# Nanobody variants against holo-[acyl-carrier-protein] synthase

The target was holo-[acyl-carrier-protein] synthase from Actinomycetota.

Target sequence: MPVIGVGIDVADLGRFEASLARTPGLRDRLFTPAERERPIASLAARFAAKEALAKALGAPTGMAWHDAEVVSESSGRPRFELRGTVLARASELGVVSVHLSLSHDAGIASAMVVLES

Starting nanobody, numbered sequentially along the chain: QVQLVESGGGLVQAGGSLRLSCAASGLTDNIAFFAWFRRAPGKEREFVAAINWVSGRTYYADSVKGRFTISRDHAKNTVSLQMNSLRPEDTAVYYCAALKLDVGGRIDRPEFWDYWGQGTRVTVSA

A model of the two together, with the target as the first chain:
């Protein structure tokens, strides 16, 4: 199973919080209803996850933020649920499996994405 | 809710052909793959073929390459399996399955598939 894409992204929690506060409607544009009521550290990590996914997919244009939802397993482990525009891009590249890891510490949220065919 | 219904099974002589169909209803925009699996008597389910619903990219088990063709029809919400040059060892119940693209899956492993049909029986006589 070859790796066909990787992406990593980090977000400063303070700057992310300030961006949401400064821009009405940004939270709703970036996050699905299921995602958007989470604590700020969780939202920053999810933003980083979506950015990392976009990088792994080759930074295509036209991908909708809501088409890449980060969901939690009962264990708390995060994973993507892909649909629409994002699923279409992943399908073009031959992606069969998507891996996600999130972390936040020291005022930073980070995410790593690996795509396999 | 996603539902899958197979049809087209039956009895056929070795060397013959048969076409299976899988009618899907309740599809959501996060369904990435469809597949056919089969279970021969006394055996575990084994992978036959898969297709990416969006791109049309196809995948085949080595045992069926060159003989079987998987295809999709978005207008009819169906996936088909054309089976040519059939052999007695192709005798099995054939199942349609659907899979969301999410974490860690292996498309050739039945335990990773989200939705299953009830199966249609194919018998290939000598």
């Amino acid at each position: 199973m070859p790796v066909i894409g990787v992406g990593i992204d980090v977000a400063d929690l303070g700057r992310f919080e300030a961006s949401l506060a400064r821009t009405p409607g940004l939270r709703d544009r970036l996050f699905t209803p299921a995602e958007r009521e989470r604590p700020i550290a969780s939202l920053a990590a999810r933003f980083a996850a979506k950015e990392a996914l976009a990088k792994a997919l080759g930074a295509p244009t036209g991908m909708a933020w809501h088409d890449a939802e980060v969901v939690s397993e009962s264990s708390g482990r995060p994973r993507f649920e892909l649909r629409g525009t994002v699923l279409a891009r992943a399908s073009e590249l031959g992606v069969v499996s998507v891996h996600l890891s999130l972390s936040h510490d020291a005022g930073i949220a980070s995410a790593m994405v690996v795509l396999e065919s | 809710q996603v539902q899958l219904v197979e049809s087209g099974g039956g009895l056929v002589q070795a060397g013959g052909s048969l076409r299976l169909s899988c009618a899907a209803s309740g599809l959501t925009d996060n369904i990435a793959f469809f597949a056919w699996f089969r279970r021969a008597p006394g055996k575990e389910r084994e992978f036959v073929a898969a297709i990416n619903w969006v791109s049309g990219r196809t995948y085949y088990a080595d045992s069926v390459k060159g003989r079987f063709t998987i295809s999709r029809d978005h207008a009819k919400n169906t996936v088909s399996l054309q089976m040519n040059s059939l052999r007695p060892e192709d005798t099995a119940v054939y199942y349609c399955a659907a899979l969301k693209l999410d974490v860690g899956g292996r498309i050739d492993r039945p335990e990773f598939w989200d939705y299953w049909g009830q199966g249609t029986r194919v018998t290939v006589s000598a």

Every structure and binding outcome described here was predicted by computation rather than measured.

## Round 1: S55->T

S55, in the binder's CDR2, lay against target S91. The predicted effect of swapping it for threonine was a looser hold on the target. The variant could not be placed reliably, leaving the cause unclear, and the starting design remained the reference.

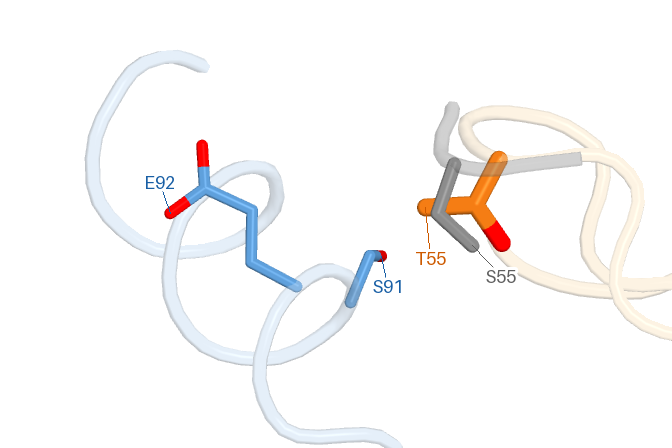
S55->T beside target S91 and E92, with the old side chain gray, the new one orange and target residues blue. Each close-up shows one of several predicted models, with close polar atoms joined by dashes; the text goes by what most predictions agree on, which may be fewer bonds.

## Round 2: L101->F

L101, in the binder's CDR3, sat among target L87, V95, V96 and V98. With phenylalanine there, interaction was predicted to be strongly disfavoured. No dependable binding geometry emerged; the rigid ring may have been too large for this hydrophobic patch.

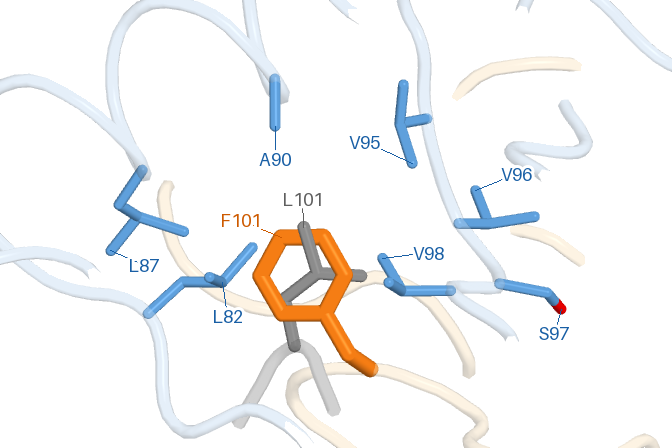
L101->F among target L87, V95, V96 and V98.

## Round 3: L101->E

The same binder leucine, with its four nonpolar partners, was changed to glutamate. Owing to this swap, the modelled complex weakened greatly. Its arrangement was again uncertain, but burying a charge among hydrocarbon side chains was a plausible cost.

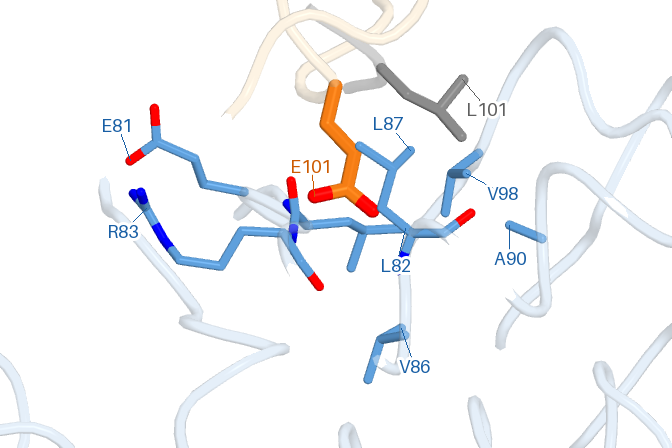
L101->E, laid onto the reference pose, near target L82, L87, A90 and V98.

## Round 4: D29->W

D29, in the binder's CDR1, formed a salt bridge with target R83 and a backbone hydrogen bond with G84, while lying near the like-charged target D67. With tryptophan included, the binder was predicted to fall far short of the reference. It found no convincing placement, perhaps because a bulky neutral ring could not replace the charge pair.

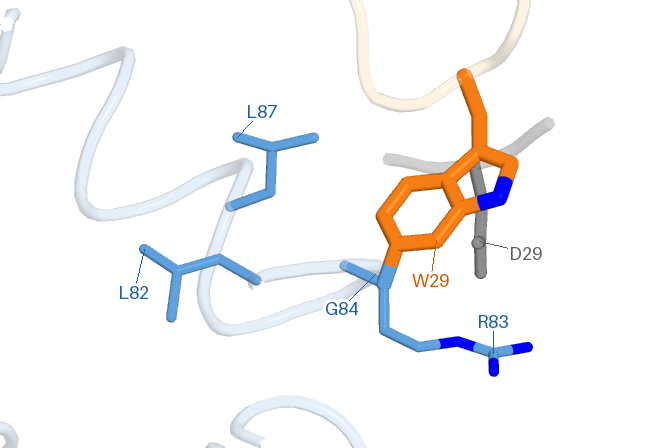
D29->W near target R83, G84 and L87.

## Round 5: D102->G

Binder D102, in CDR3, made a salt bridge with target R79 and a backbone hydrogen bond with V98. When glycine was modelled there, the complex was greatly stabilized, and this variant became the reference.

G102 only grazed target R79, F80 and V98, and binder G104 lost its hydrogen bond to target S97. The contacts thus did not explain the gain. Glycine may have relieved crowding or backbone strain in the loop.

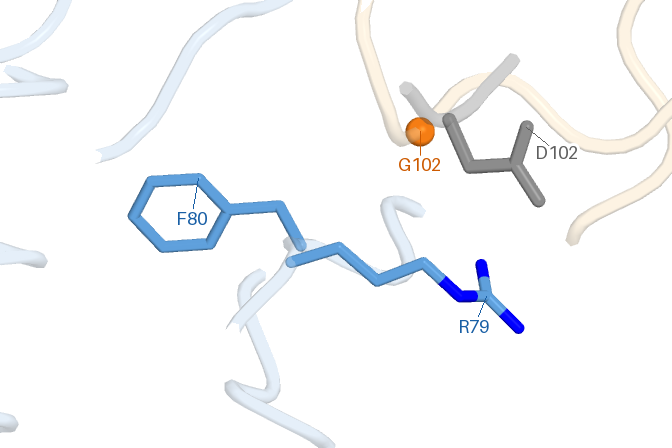
D102->G beside target R79 and F80.

## Round 6: N52->Y

Binder N52, in CDR2, hydrogen-bonded to target S91. The change to tyrosine loosened the predicted hold.

Y52 touched target S91, G94 and V95 and bonded to the V95 backbone, but binder V54 lost contact with target L87 and S91. The ring seemed to gain its contacts at a neighbour's expense.

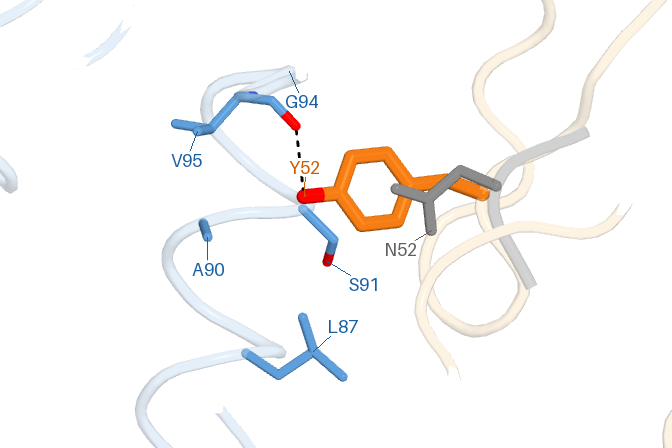
N52->Y near target S91, G94 and V95.

## Round 7: K100->N

Binder K100, in CDR3, formed a salt bridge with target E81, close to the positive target R79. In the asparagine variant, binding was predicted to be disfavoured. N100 kept no lasting contact, suggesting that the salt bridge had outweighed any repulsion.

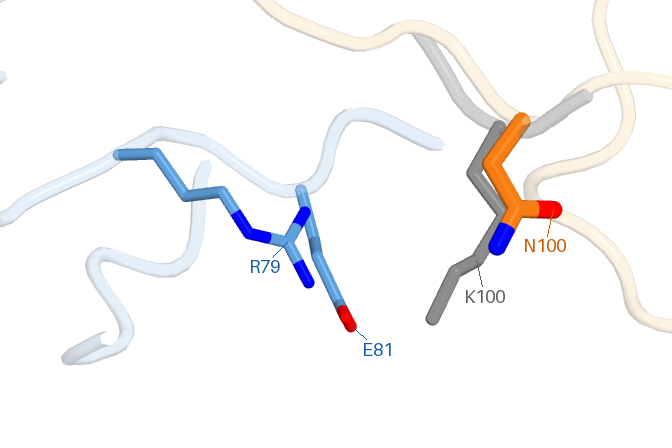
K100->N beside target R79 and E81.

## Round 8: N30->D

Binder N30, in CDR1, rested against target R83. With the swap to aspartate, the computed complex weakened. D30 gained a salt bridge to R83 but also put a negative charge near target E81, which may have cost more than the new pair supplied.

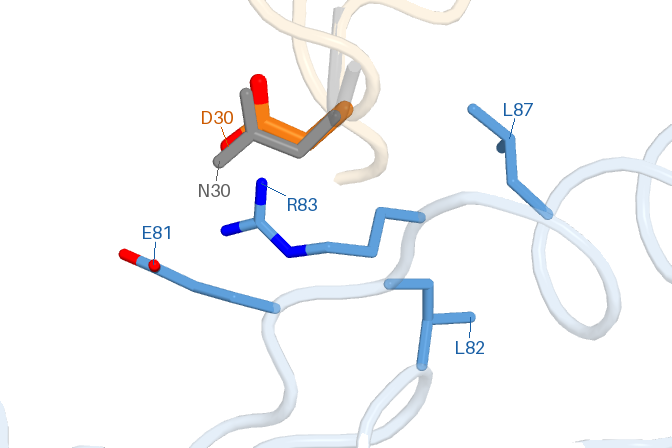
N30->D near target E81 and R83.

## Round 9: F33->M

Binder F33, in CDR1, leaned on target V96. Carrying methionine instead, the binder was expected to underperform the reference.

M33 touched target M1 and V96, but the binder shifted, and its D29 and N30 both parted from target R83. That rearrangement probably accounted for the loss.

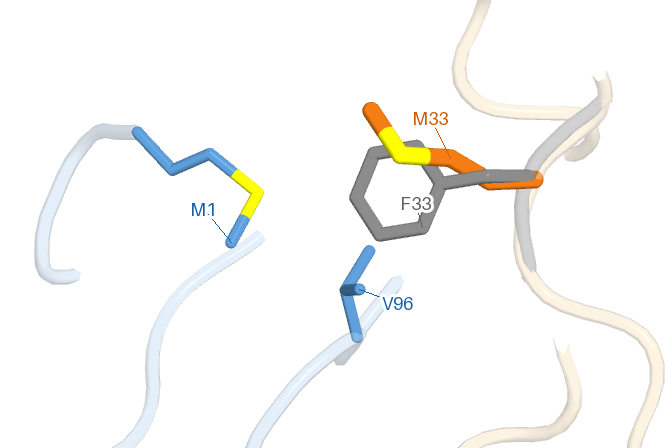
F33->M near target M1 and V96, with the old binder laid onto the new pose.

## Round 10: S55->Q

Binder S55 still lay against target S91. Modelling glutamine in its place greatly destabilized the complex.

Q55 kept that contact, but binder N52 lost its hydrogen bond to S91. Since threonine had also fared worse, the position seemed to have little room beyond serine.

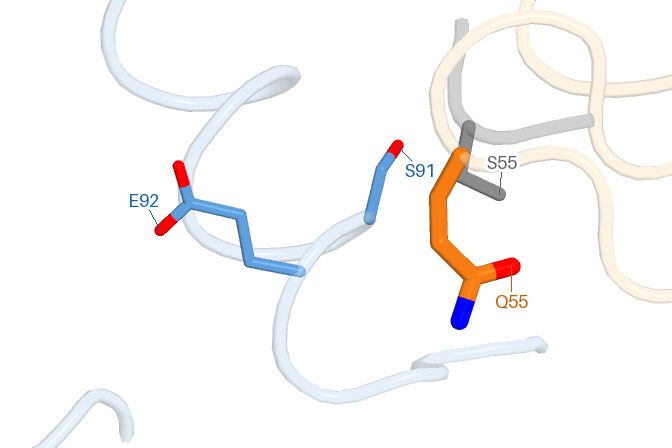
S55->Q beside target S91 and E92.

## Round 11: G105->K

Binder G105, in CDR3, hydrogen-bonded through its backbone to target S97. The predicted effect of lysine was a tighter hold, and the swap joined D102->G in the reference.

K105 kept the bond and added contact with target V96. The backbones of binder G102 and G104 also gained bonds to S97. No new salt bridge appeared, so the benefit likely came from lysine's hydrocarbon stem meeting the valine and seating the loop along the strand.

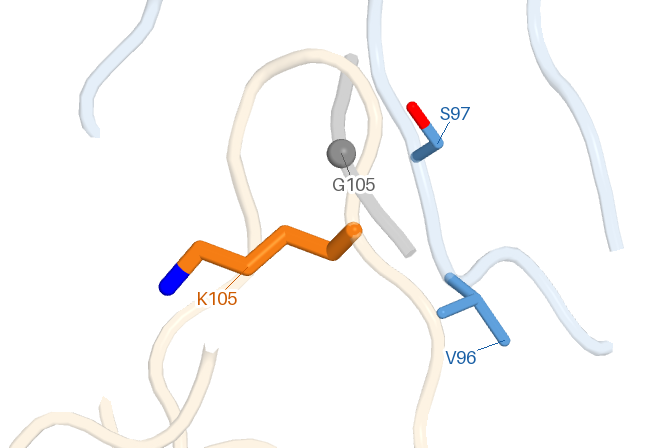
G105->K beside target V96 and S97.

## Round 12: V103->P

Binder V103, in CDR3, touched target R79. With proline there, interaction was predicted to be favoured, and this swap was also carried into the reference.

P103 reached target R77 as well as R79. Proline restricts backbone rotation, so it may also have steadied a segment flanked by two glycines.

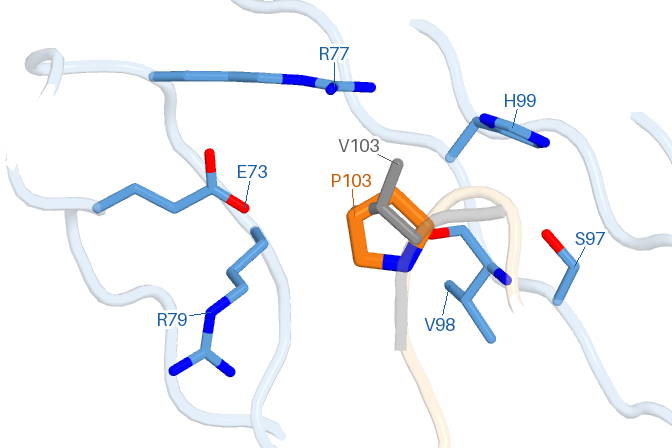
V103->P near target R77, R79 and H99.

## Round 13: G102->D

The backbone of binder G102 now hydrogen-bonded to target S97 and V98. Owing to the return of aspartate, the modelled complex weakened sharply.

D102 regained its salt bridge with target R79 but lost both backbone bonds, and binder K105 left target V96. A close backbone fit apparently mattered more here than charge pairing.

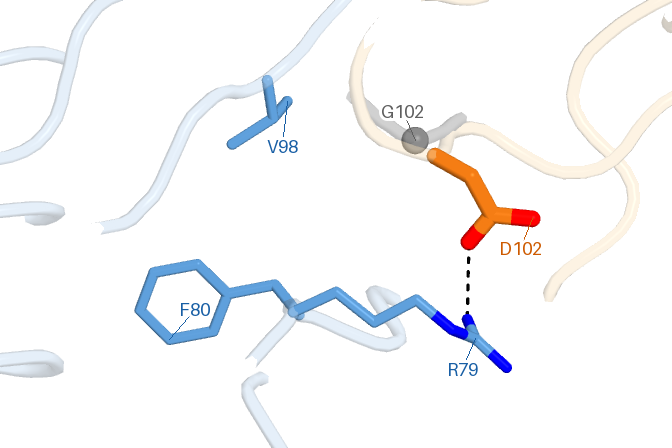
G102->D near target R79, F80 and V98.

## Round 14: F33->L

Binder F33, still against target V96, was changed to leucine. With this swap included, the binder was predicted to track the reference closely, and phenylalanine was retained.

L33 made no persistent contact, and binder D29 and N30 lost links to target G84 and R83, respectively. The ring therefore seemed dispensable, consistent with methionine having suffered from the shift in pose.

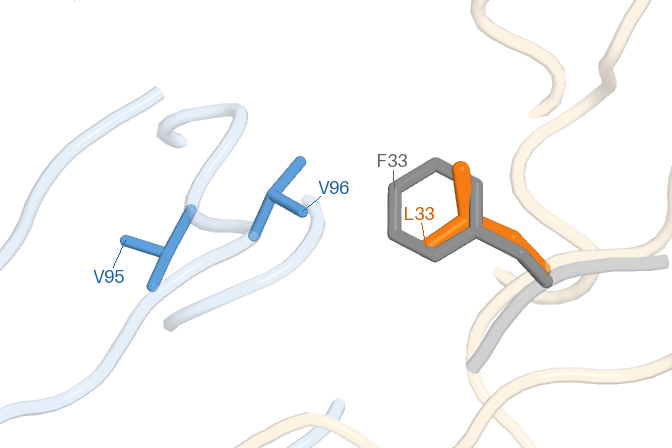
F33->L beside target V95 and V96.

## Round 15: A32->V

Binder A32, in CDR1, only brushed target L87. When valine was modelled, the complex was strongly destabilized.

V32 met L87 more fully, but binder D29 lost its bond to target G84, binder N30 its contact with R83, and binder K100 its salt bridge with E81. The branched side chain may have wedged these partners apart.

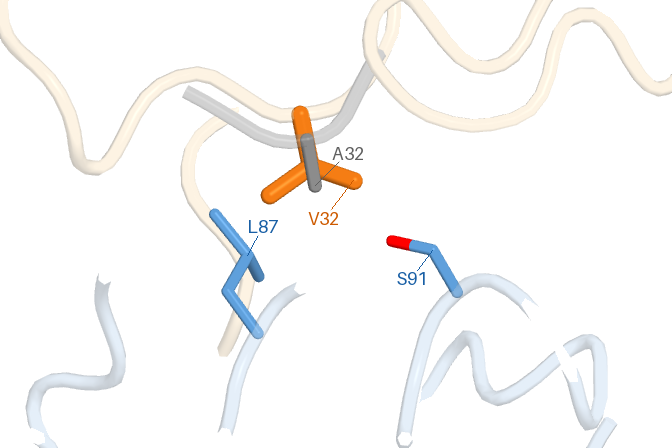
A32->V near target L87 and S91.

## Round 16: G102->Q

Binder G102, bonded to target S97 and V98, was changed to glutamine. The predicted hold became far looser.

Q102 merely skimmed target V96, S97 and V98, and binder K105 again left V96. Because glutamine is neutral, aspartate's charge was unlikely to have been the whole problem.

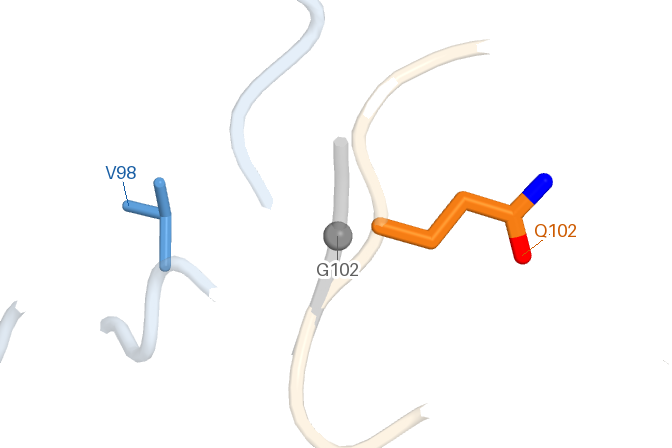
G102->Q beside target V98.

## Round 17: G102->T

Threonine replaced the same binder glycine alongside target S97 and V98. In this variant, interaction was predicted to be heavily disfavoured.

T102 touched target R79 without glycine's backbone bonds, and binder K105 lost both target V96 and S97. With aspartate and glutamine, this suggested that the loop fitted best with no side chain at 102.

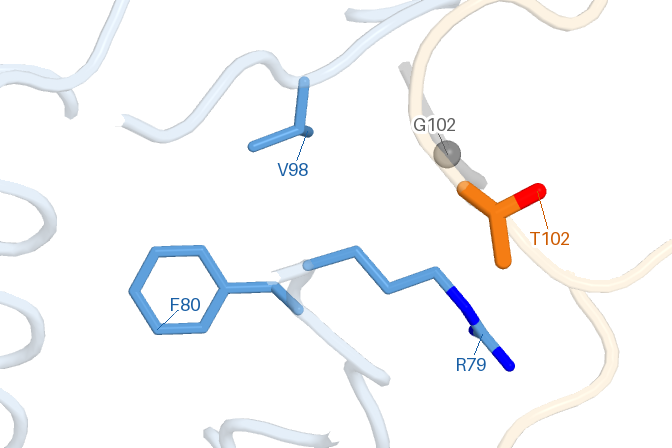
G102->T near target R79, F80 and V98.

## The best design and what the target wanted

The best design carried D102->G, V103->P and G105->K. It was predicted to bind far better than the start, with a confidently modelled interface.

Final sequence: QVQLVESGGGLVQAGGSLRLSCAASGLTDNIAFFAWFRRAPGKEREFVAAINWVSGRTYYADSVKGRFTISRDHAKNTVSLQMNSLRPEDTAVYYCAALKLGPGKRIDRPEFWDYWGQGTRVTVSA

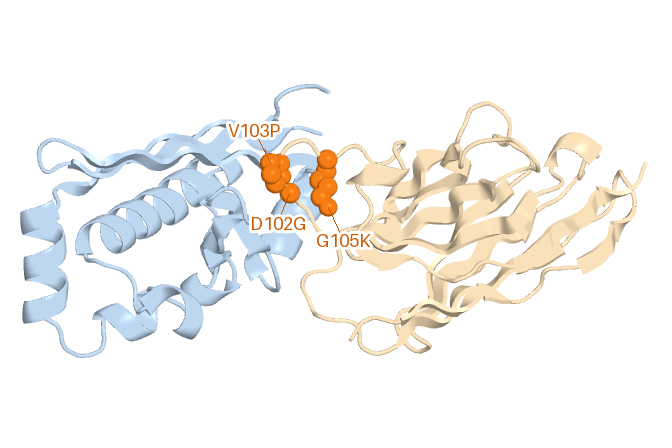
The final complex, with the target pale blue, the binder pale orange and side chains that differ from the start as orange spheres.

The predictions favoured a CDR3 lying close along the target strand from V96 to V98. In the binder, that meant leucine at 101 for the hydrophobic patch, glycine at 102 for backbone hydrogen bonds, proline at 103 against target R77 and R79, and lysine at 105 against target V96. They also favoured keeping the salt bridges from binder K100 to target E81 and from binder D29 to target R83, along with neutral asparagines at binder 30 and 52 and small residues at 32 and 55. Binder position 33 accepted phenylalanine or leucine, but fared worse with methionine.

The predictions argued against an aromatic ring or an acid at binder 101, a side chain at 102, and added bulk at 29, 32, 52 or 55. They also warned against gaining one local contact at the cost of neighbouring ones.